The target is an OsmC family peroxiredoxin from Actinomycetes, with this sequence: MGRLEIERVGEHEFAGRNERGATVRVGRDGAPDAFSPGELMHLAAAACVAVTVEELVTRRAGADARVVATTEHTGGVTEYDKVEITLEADLSFLDDATRARVLKAMRIAVDRQCSVSRTLKQGIPVELTIDATDRSCAA

Its site is a mostly helical surface, and the 94-residue minibinder directed at it started as: QLRYRVWIDPDAGRVTVEYYNDDDGRVDGTYYVEFTAYYDSDGDIIIEATDDDVDIYDLYELFIILEAEFDDDYDVDVDVDDRGRLYIRLRRKQ

Modelled complex:
């Protein structure tokens, strides 16, 4: 994973980017046409699940199969620190035993391969450095 | 629907899977995936990617196949080794 950057581009408005030219708009809760930081965190968790299990769905249901992962919060923000992810994919054409095996493989794949989910479960330190001078710009 | 044929030969050092898709009665693509297989020190069959070209999803598909075909006689598990590589373990039930 390369360098990521968030830059202020207006009042309460930020642009995120990666080194490959992808961008995302970031703002406060409720900002139109933008994600909040909390929304990005939940979306990253849902996306990680969906990307991780995508081919287990599409190899059976075809390349155009719909795969959707959603997140939900219940109760007050300060009292609930759980991310609930629901994956929706139509595997109803499989018999019950086969579908159960596929679902088991999906859970294992997320448990072993989804770095976002594993990081959230573990918790990690967050280190902040604030550089409020131009003295370091020459380095 | 995803269809397959599997050949398991740890003595020869390999497992081979033929995958094909039979959508609306029409076969759509056929390919073979070969895996390395061997017995561990406990006598369990270990199956892992032969080289860099094996997709991790080919291992998860093999896991689903092996559970479907061998669950009566074997415990089928998938795990990672200490280098982060996926492998499947077949452990004979008592």
């Amino acid at each position: 994973m390369g360098r990521l950057e968030i830059e202020r581009v207006g009042e309460h408005e930020f642009a995120g980017r990666n080194e490959r030219g992808a961008t995302v708009r970031v703002g406060r809760d409720g900002a139109p046409d933008a994600f909040s930081p909390g929304e990005l965190m939940h979306l990253a968790a849902a996306a990680c699940v969906a990307v991780t299990v995508e081919e287990l769905v599409t190899r059976r249901a075809g390349a155009d199969a719909r795969v959707v992962a959603t997140t939900e919060h219940t109760g007050g923000v300060t009292e609930y620190d759980k991310v609930e992810i629901t994956l929706e994919a139509d595997l109803s054409f499989l018999d019950d035993a086969t579908r159960a095996r596929v679902l088991k493989a999906m859970r294992i794949a997320v448990d072993r391969q989804c770095s976002v989910s594993r990081t959230l479960k573990q918790g990690i330190p967050v280190e902040l450095t604030i550089d409020a001078t131009d003295r370091s710009c020459a380095a | 629907q995803l269809r397959y044929r599997v050949w398991i030969d740890p003595d020869a050092g390999r497992v081979t899977v033929e995958y094909y898709n039979d959508d609306d009665g029409r076969v759509d693509g056929t390919y073979y995936v070969e895996f390395t297989a061997y017995y561990d020190s406990d006598g369990d069959i270990i199956i892992e990617a032969t080289d860099d070209d094996v997709d991790i999803y080919d291992l998860y598909e093999l896991f689903i196949i092996l559970e479907a075909e061998f669950d009566d006689d074997y415990d089928v598990d998938v795990d990672v080794d200490d280098r982060g590589r996926l492998y499947i373990r077949l452990r004979r039930k008592q």

One side of the site includes target residues Glu55, Leu56, Arg59 and Arg60. The other runs from Arg101 to Gln113 and mixes basic and hydrophobic side chains. All structures and outcomes here come from computer predictions assessed at the interface, and none was measured. Each mutant was compared with its parent, meaning the best design up to that point.

The substitution p.Tyr57Thr changed a tyrosine in the binder's helix that lay against target Thr52 and Glu55 and hydrogen-bonded to the backbone of Val51 and Thr52. The modelled interface improved, and this mutant became the parent. Thr57 hydrogen-bonded to target Glu55 and rested against both it and Arg59, so a short side chain with a hydroxyl probably suited this polar spot. Elsewhere, binder Tyr60 gained contact with target Ile108 but lost its hydrogen bond to Gln113, and the backbone of binder Val78 hydrogen-bonded to target Arg112.

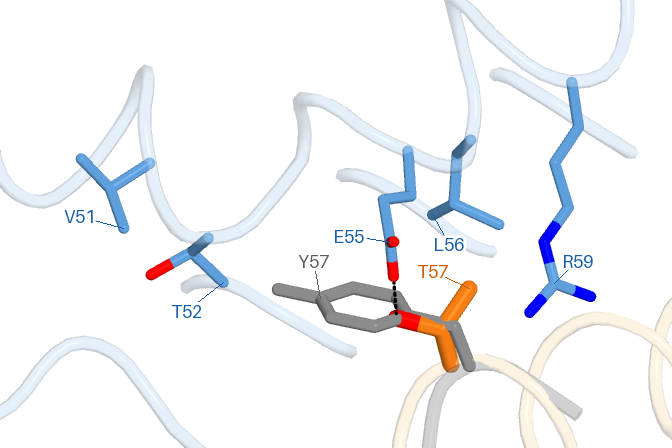
The p.Tyr57Thr substitution, with the old side chain in gray, the new one in orange and target Val51, Thr52, Glu55, Leu56 and Arg59 in blue. Each close-up shows one of several predicted models, with close polar atoms joined by dashes; some don't hold up in repeat predictions, and the text doesn't count them.

In a binder loop, p.Leu2Phe replaced a leucine that had no consistent contact with the target. Predicted binding was essentially unchanged, and the parent stayed. The phenylalanine found no partner either, although a salt bridge appeared between binder Asp55 and target Arg59.

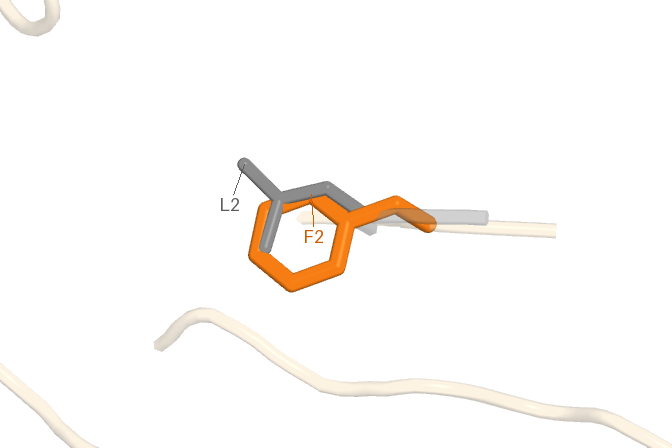
The p.Leu2Phe substitution, with no target residue near enough to show.

With p.Tyr60Gly, the binder's helix gave up a ring that sat against target Ile108, Ala109 and Gln113. This mutant was expected to be a much weaker binder and was discarded. It could not be placed reliably on the target, so its contacts are unknown. Glycine plausibly left a gap in the interface and also made the helix less stable.

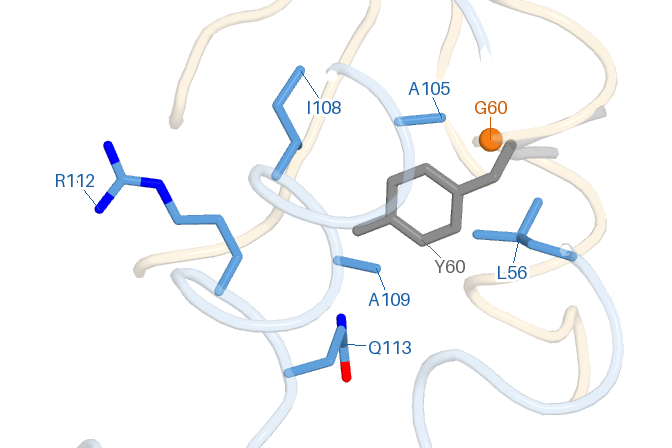
The p.Tyr60Gly substitution among target Leu56, Ala105, Ile108, Ala109, Arg112 and Gln113.

Just before the binder's helix, p.Asp55Ser replaced a loop aspartate whose negative charge lay close to that of target Glu55. The substitution was predicted to strengthen binding and was carried forward. Ser55 only grazed target Arg59, while binder Tyr60 recovered its hydrogen bond to target Gln113. Relief of charge repulsion seems a likelier explanation than any contact made by the serine itself.

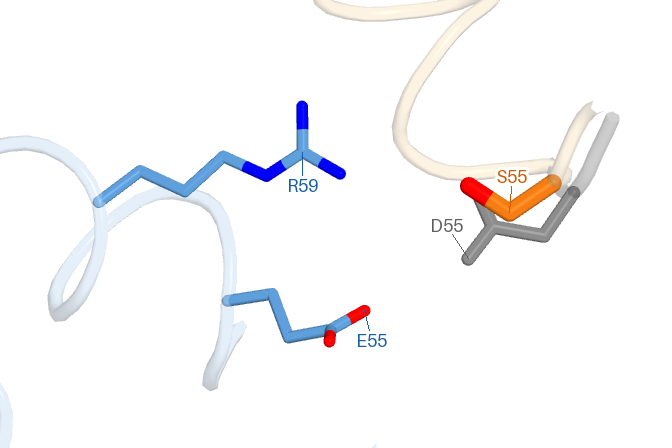
The p.Asp55Ser substitution beside target Glu55 and Arg59.

The mutant p.Asp58Gly removed a helix aspartate that formed a salt bridge with target Arg59. The result was a large predicted loss, so Asp58 stayed. Glycine made no lasting contact, binder Tyr60 lost its hydrogen bond to target Gln113, and binder Glu61 came away from target Leu56. The missing charge pair probably mattered, though this mutant alone could not separate that from glycine's tendency to loosen a helix.

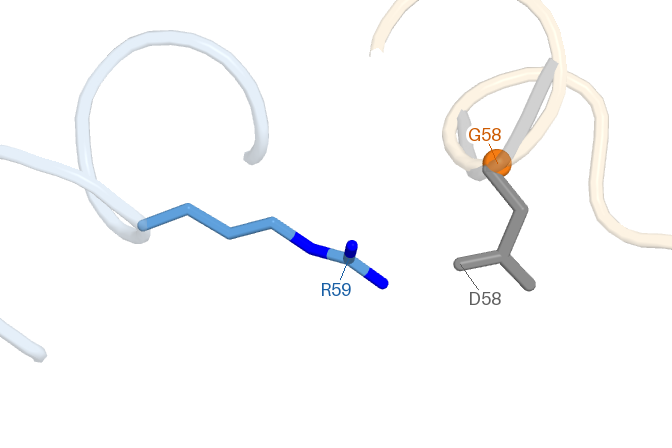
The p.Asp58Gly substitution next to target Arg59.

Further along the helix, p.Glu67Asn replaced a glutamate that leaned on target Arg101 and Lys104 and formed a salt bridge with the lysine. The modelled interface deteriorated, and the parent was retained. Asn67 still touched Arg101 but was presumably too short, as well as uncharged, to hold Lys104. At target Gln113, binder Leu86 gained a contact while Tyr60 lost its hydrogen bond.

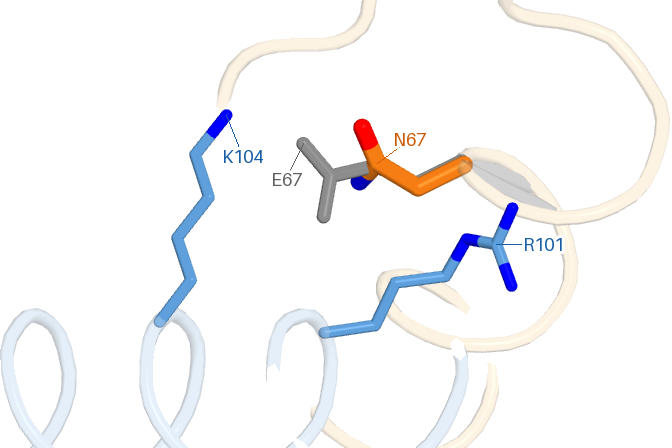
The p.Glu67Asn substitution with target Arg101 and Lys104.

The substitution p.Asp58Arg reversed the charge of the binder residue paired with target Arg59. It was predicted to weaken binding greatly and was dropped. Arg58 put a positive charge beside Arg59, likely turning attraction into repulsion. New salt bridges from binder Glu61 to target Arg59 and from binder Glu67 to target Arg101 did not compensate, and contacts from binder Tyr60 to target Ile108 and from Glu61 to target Leu56 disappeared.

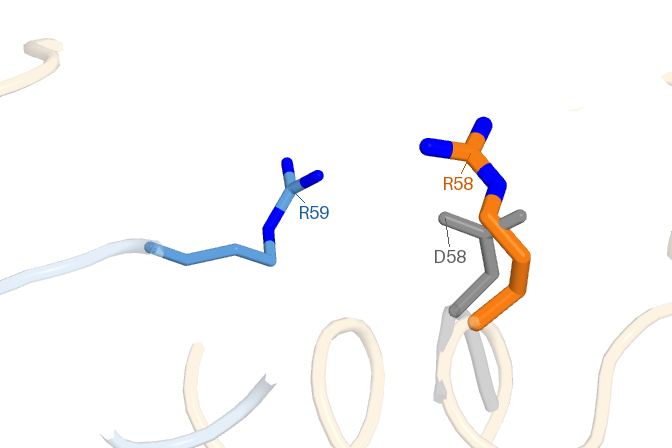
The p.Asp58Arg substitution next to target Arg59.

On the binder's fifth strand, p.Asp79Leu changed an aspartate that, in this parent, only brushed target Arg112. The mutant was expected to be a weaker binder and was not kept. Leu79 had no stable contact, although binder Glu67 and Asp71 gained salt bridges with target Arg101 and binder Leu86 met target Gln113. An acid near Arg112 may have been useful even when loosely paired.

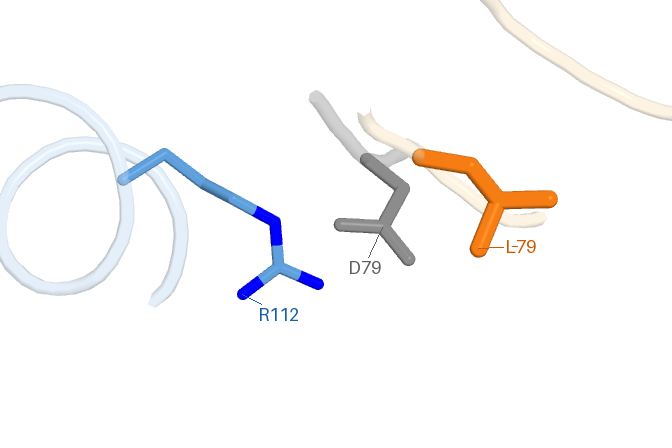
The p.Asp79Leu substitution near target Arg112.

Back in the helix, p.Glu61Met replaced a glutamate that lay along target Leu56 and Arg59 and formed a salt bridge with Arg60. The modelled interface was about as good as before, so the parent stood. Met61 kept the contacts with Leu56 and Arg59 without the salt bridge, and binder Tyr60 also reached Leu56. Hydrophobic packing may have offset the lost charge pair.

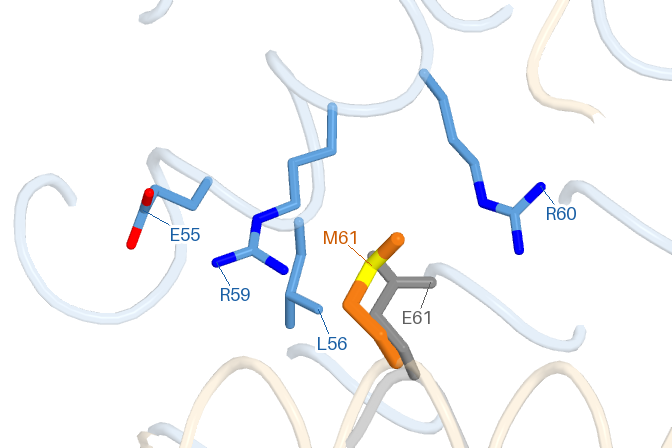
The p.Glu61Met substitution with target Glu55, Leu56, Arg59 and Arg60.

The mutant p.Glu61Asp shortened that same glutamate, the neighbor of target Leu56, Arg59 and Arg60, while preserving its charge. This gave a predicted gain, and the mutant became the new parent. Asp61 formed salt bridges with both Arg59 and Arg60, while binder Thr57 and Tyr60 took over contact with Leu56. The shorter side chain apparently positioned its carboxylate better for the adjacent arginines.

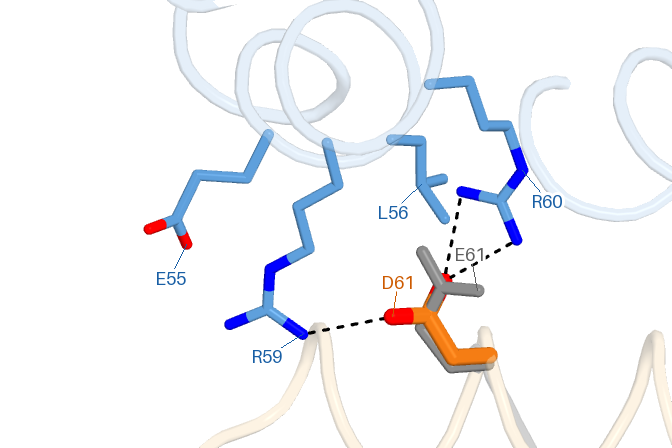
The p.Glu61Asp substitution with target Glu55, Leu56, Arg59 and Arg60.

With p.Asp58Ser, a small neutral polar residue replaced the helix aspartate that bridged to target Arg59. The modelled interface deteriorated sharply, and Asp58 was retained. Ser58 did hydrogen-bond to Arg59, but binder Leu2 lost contact with target Arg60, as did binder Tyr60 with target Ile108. Together with the glycine and arginine mutants, this suggested that the position needed a negative charge and that a hydrogen bond was not enough.

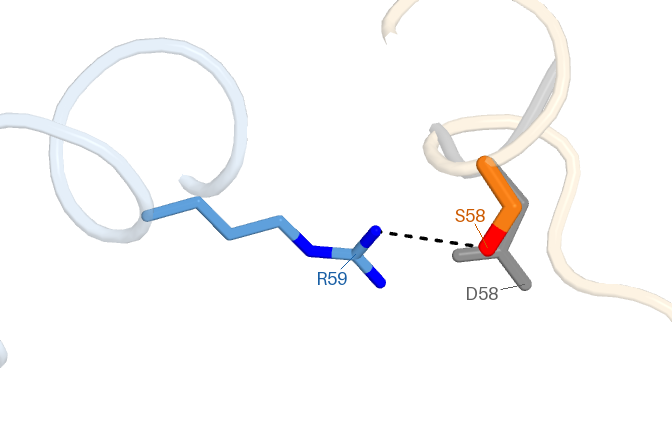
The p.Asp58Ser substitution next to target Arg59.

On the binder's second strand, p.Tyr19Phe removed the hydroxyl from a tyrosine with no persistent target contact. It was predicted to weaken binding and was set aside. Phe19 did not engage the target either, and binder Tyr31 gained a hydrogen bond to target Arg59. These contacts do not explain the loss.

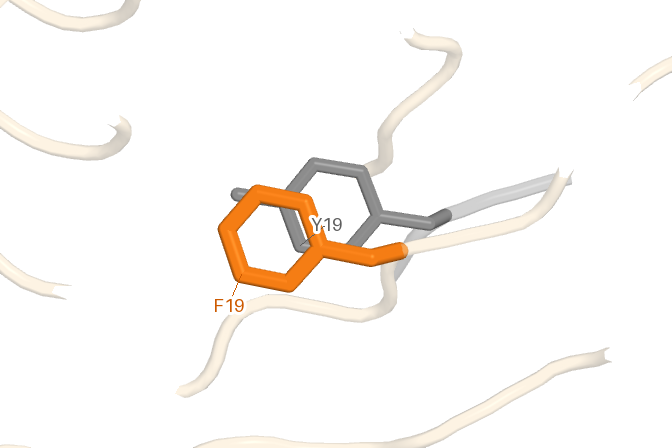
The p.Tyr19Phe substitution, with no target residue near enough to show.

The substitution p.Val80Leu enlarged a fifth-strand residue that rested on target Arg112. There was no clear predicted gain or loss, and valine stayed. Leucine made the same contact, so the extra bulk seemed to be tolerated without adding anything.

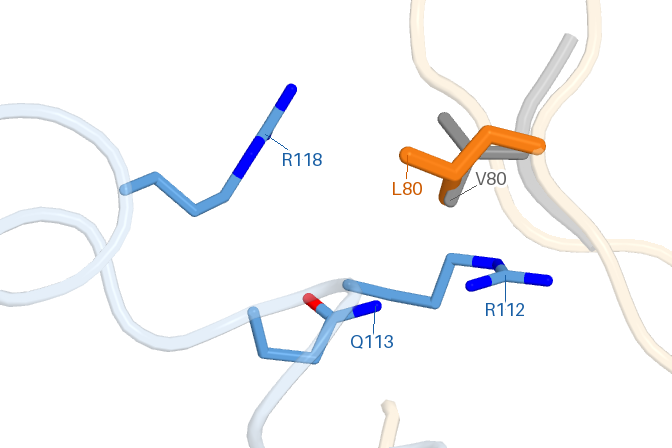
The p.Val80Leu substitution near target Arg112, Gln113 and Arg118.

At the start of the helix, p.Ile56Thr replaced an isoleucine that sat against target Gln113. Predicted binding held level, leaving the parent in place. Thr56 made only glancing contact with Gln113, which suggests that the isoleucine's packing contributed little.

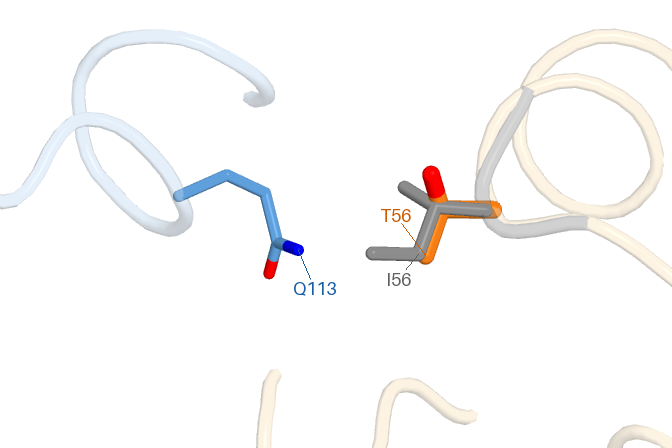
The p.Ile56Thr substitution beside target Gln113.

On the binder's third strand, p.Thr36Asn exchanged a threonine that had no regular partner on the target. The mutant was expected to bind about as well as the parent and was not adopted. Asn36 likewise stayed out of the interface.

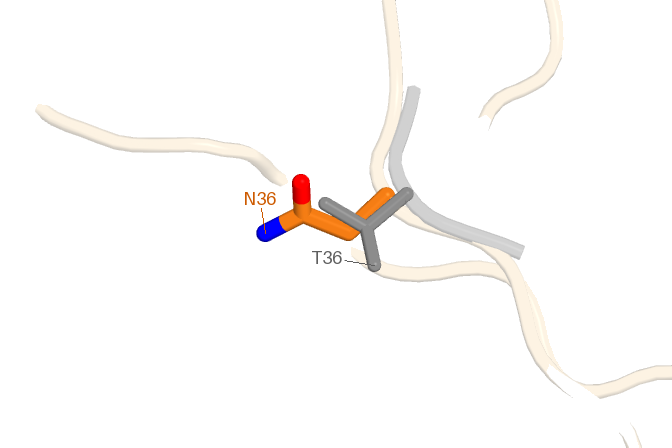
The p.Thr36Asn substitution, with no target residue near enough to show.

The mutant p.Leu86Pro altered a sixth-strand leucine that just skimmed target Gln113. The modelled interface neither improved nor deteriorated appreciably, and leucine was kept. Pro86 settled against Gln113, binder Gln1 touched target Thr98, and the backbone of binder Val78 hydrogen-bonded to target Arg112. However, binder Asp79 lost the salt bridge it made with Arg112 in this parent, so the changes may have cancelled out.

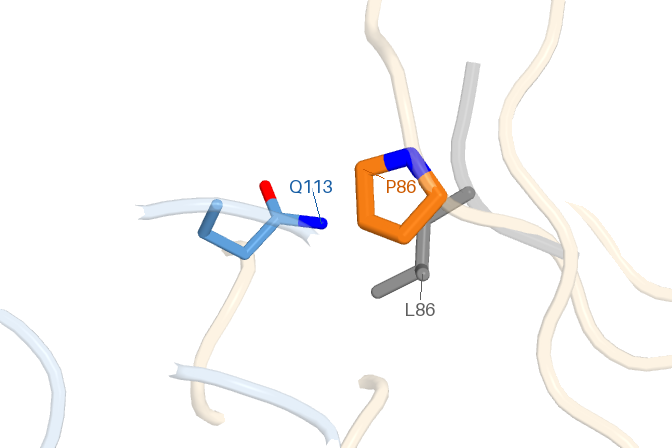
The p.Leu86Pro substitution beside target Gln113.

Toward the far end of the helix, p.Asp72Ser removed an acid with no sustained target contact. It was predicted to leave binding much the same, so the parent stood. Ser72 also lacked a partner, consistent with charge mattering mainly where it faces the target.

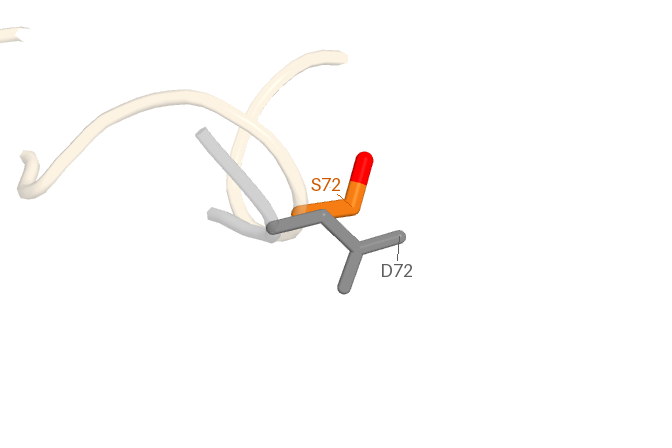
The p.Asp72Ser substitution, with no target residue near enough to show.

The substitution p.Thr57Lys replaced the helix threonine that hydrogen-bonded to target Glu55 and nestled against Glu55, Leu56 and Arg59. A large predicted loss followed, and Thr57 stayed. The mutant's position on the target was too uncertain to assign contacts. Although lysine could in principle pair with Glu55, its length and positive charge may have been a poor fit beside Arg59.

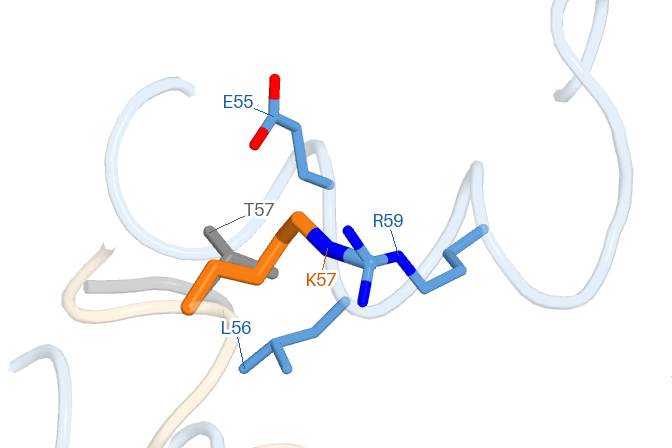
The p.Thr57Lys substitution with target Glu55, Leu56 and Arg59.

The best design overall was p.Asp55Ser/p.Tyr57Thr/p.Glu61Asp. It was expected to be a much stronger binder than the starting design, and its interface was predicted with confidence. Its sequence is: QLRYRVWIDPDAGRVTVEYYNDDDGRVDGTYYVEFTAYYDSDGDIIIEATDDDVSITDLYDLFIILEAEFDDDYDVDVDVDDRGRLYIRLRRKQ

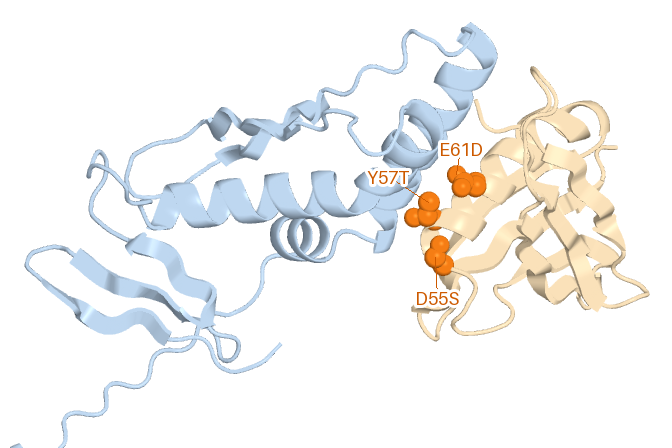
The whole final complex, with the target in pale blue, the binder in pale orange and the side chains that differ from the start as orange spheres.

For this target, the predictions favor a binder helix that presents acids to target Arg59 and Arg60. Binder position 58 needed its aspartate over every alternative tried, and aspartate outperformed glutamate and methionine at 61. Near target Glu55, they favor small neutral polar residues, namely serine at binder position 55 and threonine at 57.

On the other side of the site, they favor keeping binder Tyr60, which reached from target Leu56 across to Ile108, Ala109 and Gln113, along with acids at binder positions 67 and 79 for target Lys104 and Arg112. Binder Phe63, Ile64, Ala68 and Val78 supplied hydrophobic packing between target Arg101 and Ile108, though none was varied. Binder positions 56, 80 and 86 tolerated the substitutions tried.

The changes to avoid, by these predictions, are neutralizing or reversing the charge at binder position 58, putting glycine at 60 or lysine at 57, restoring the acid at 55, and removing the acids at 67 or 79. Substitutions outside the interface were mostly neutral, but binder Tyr19 is best left alone.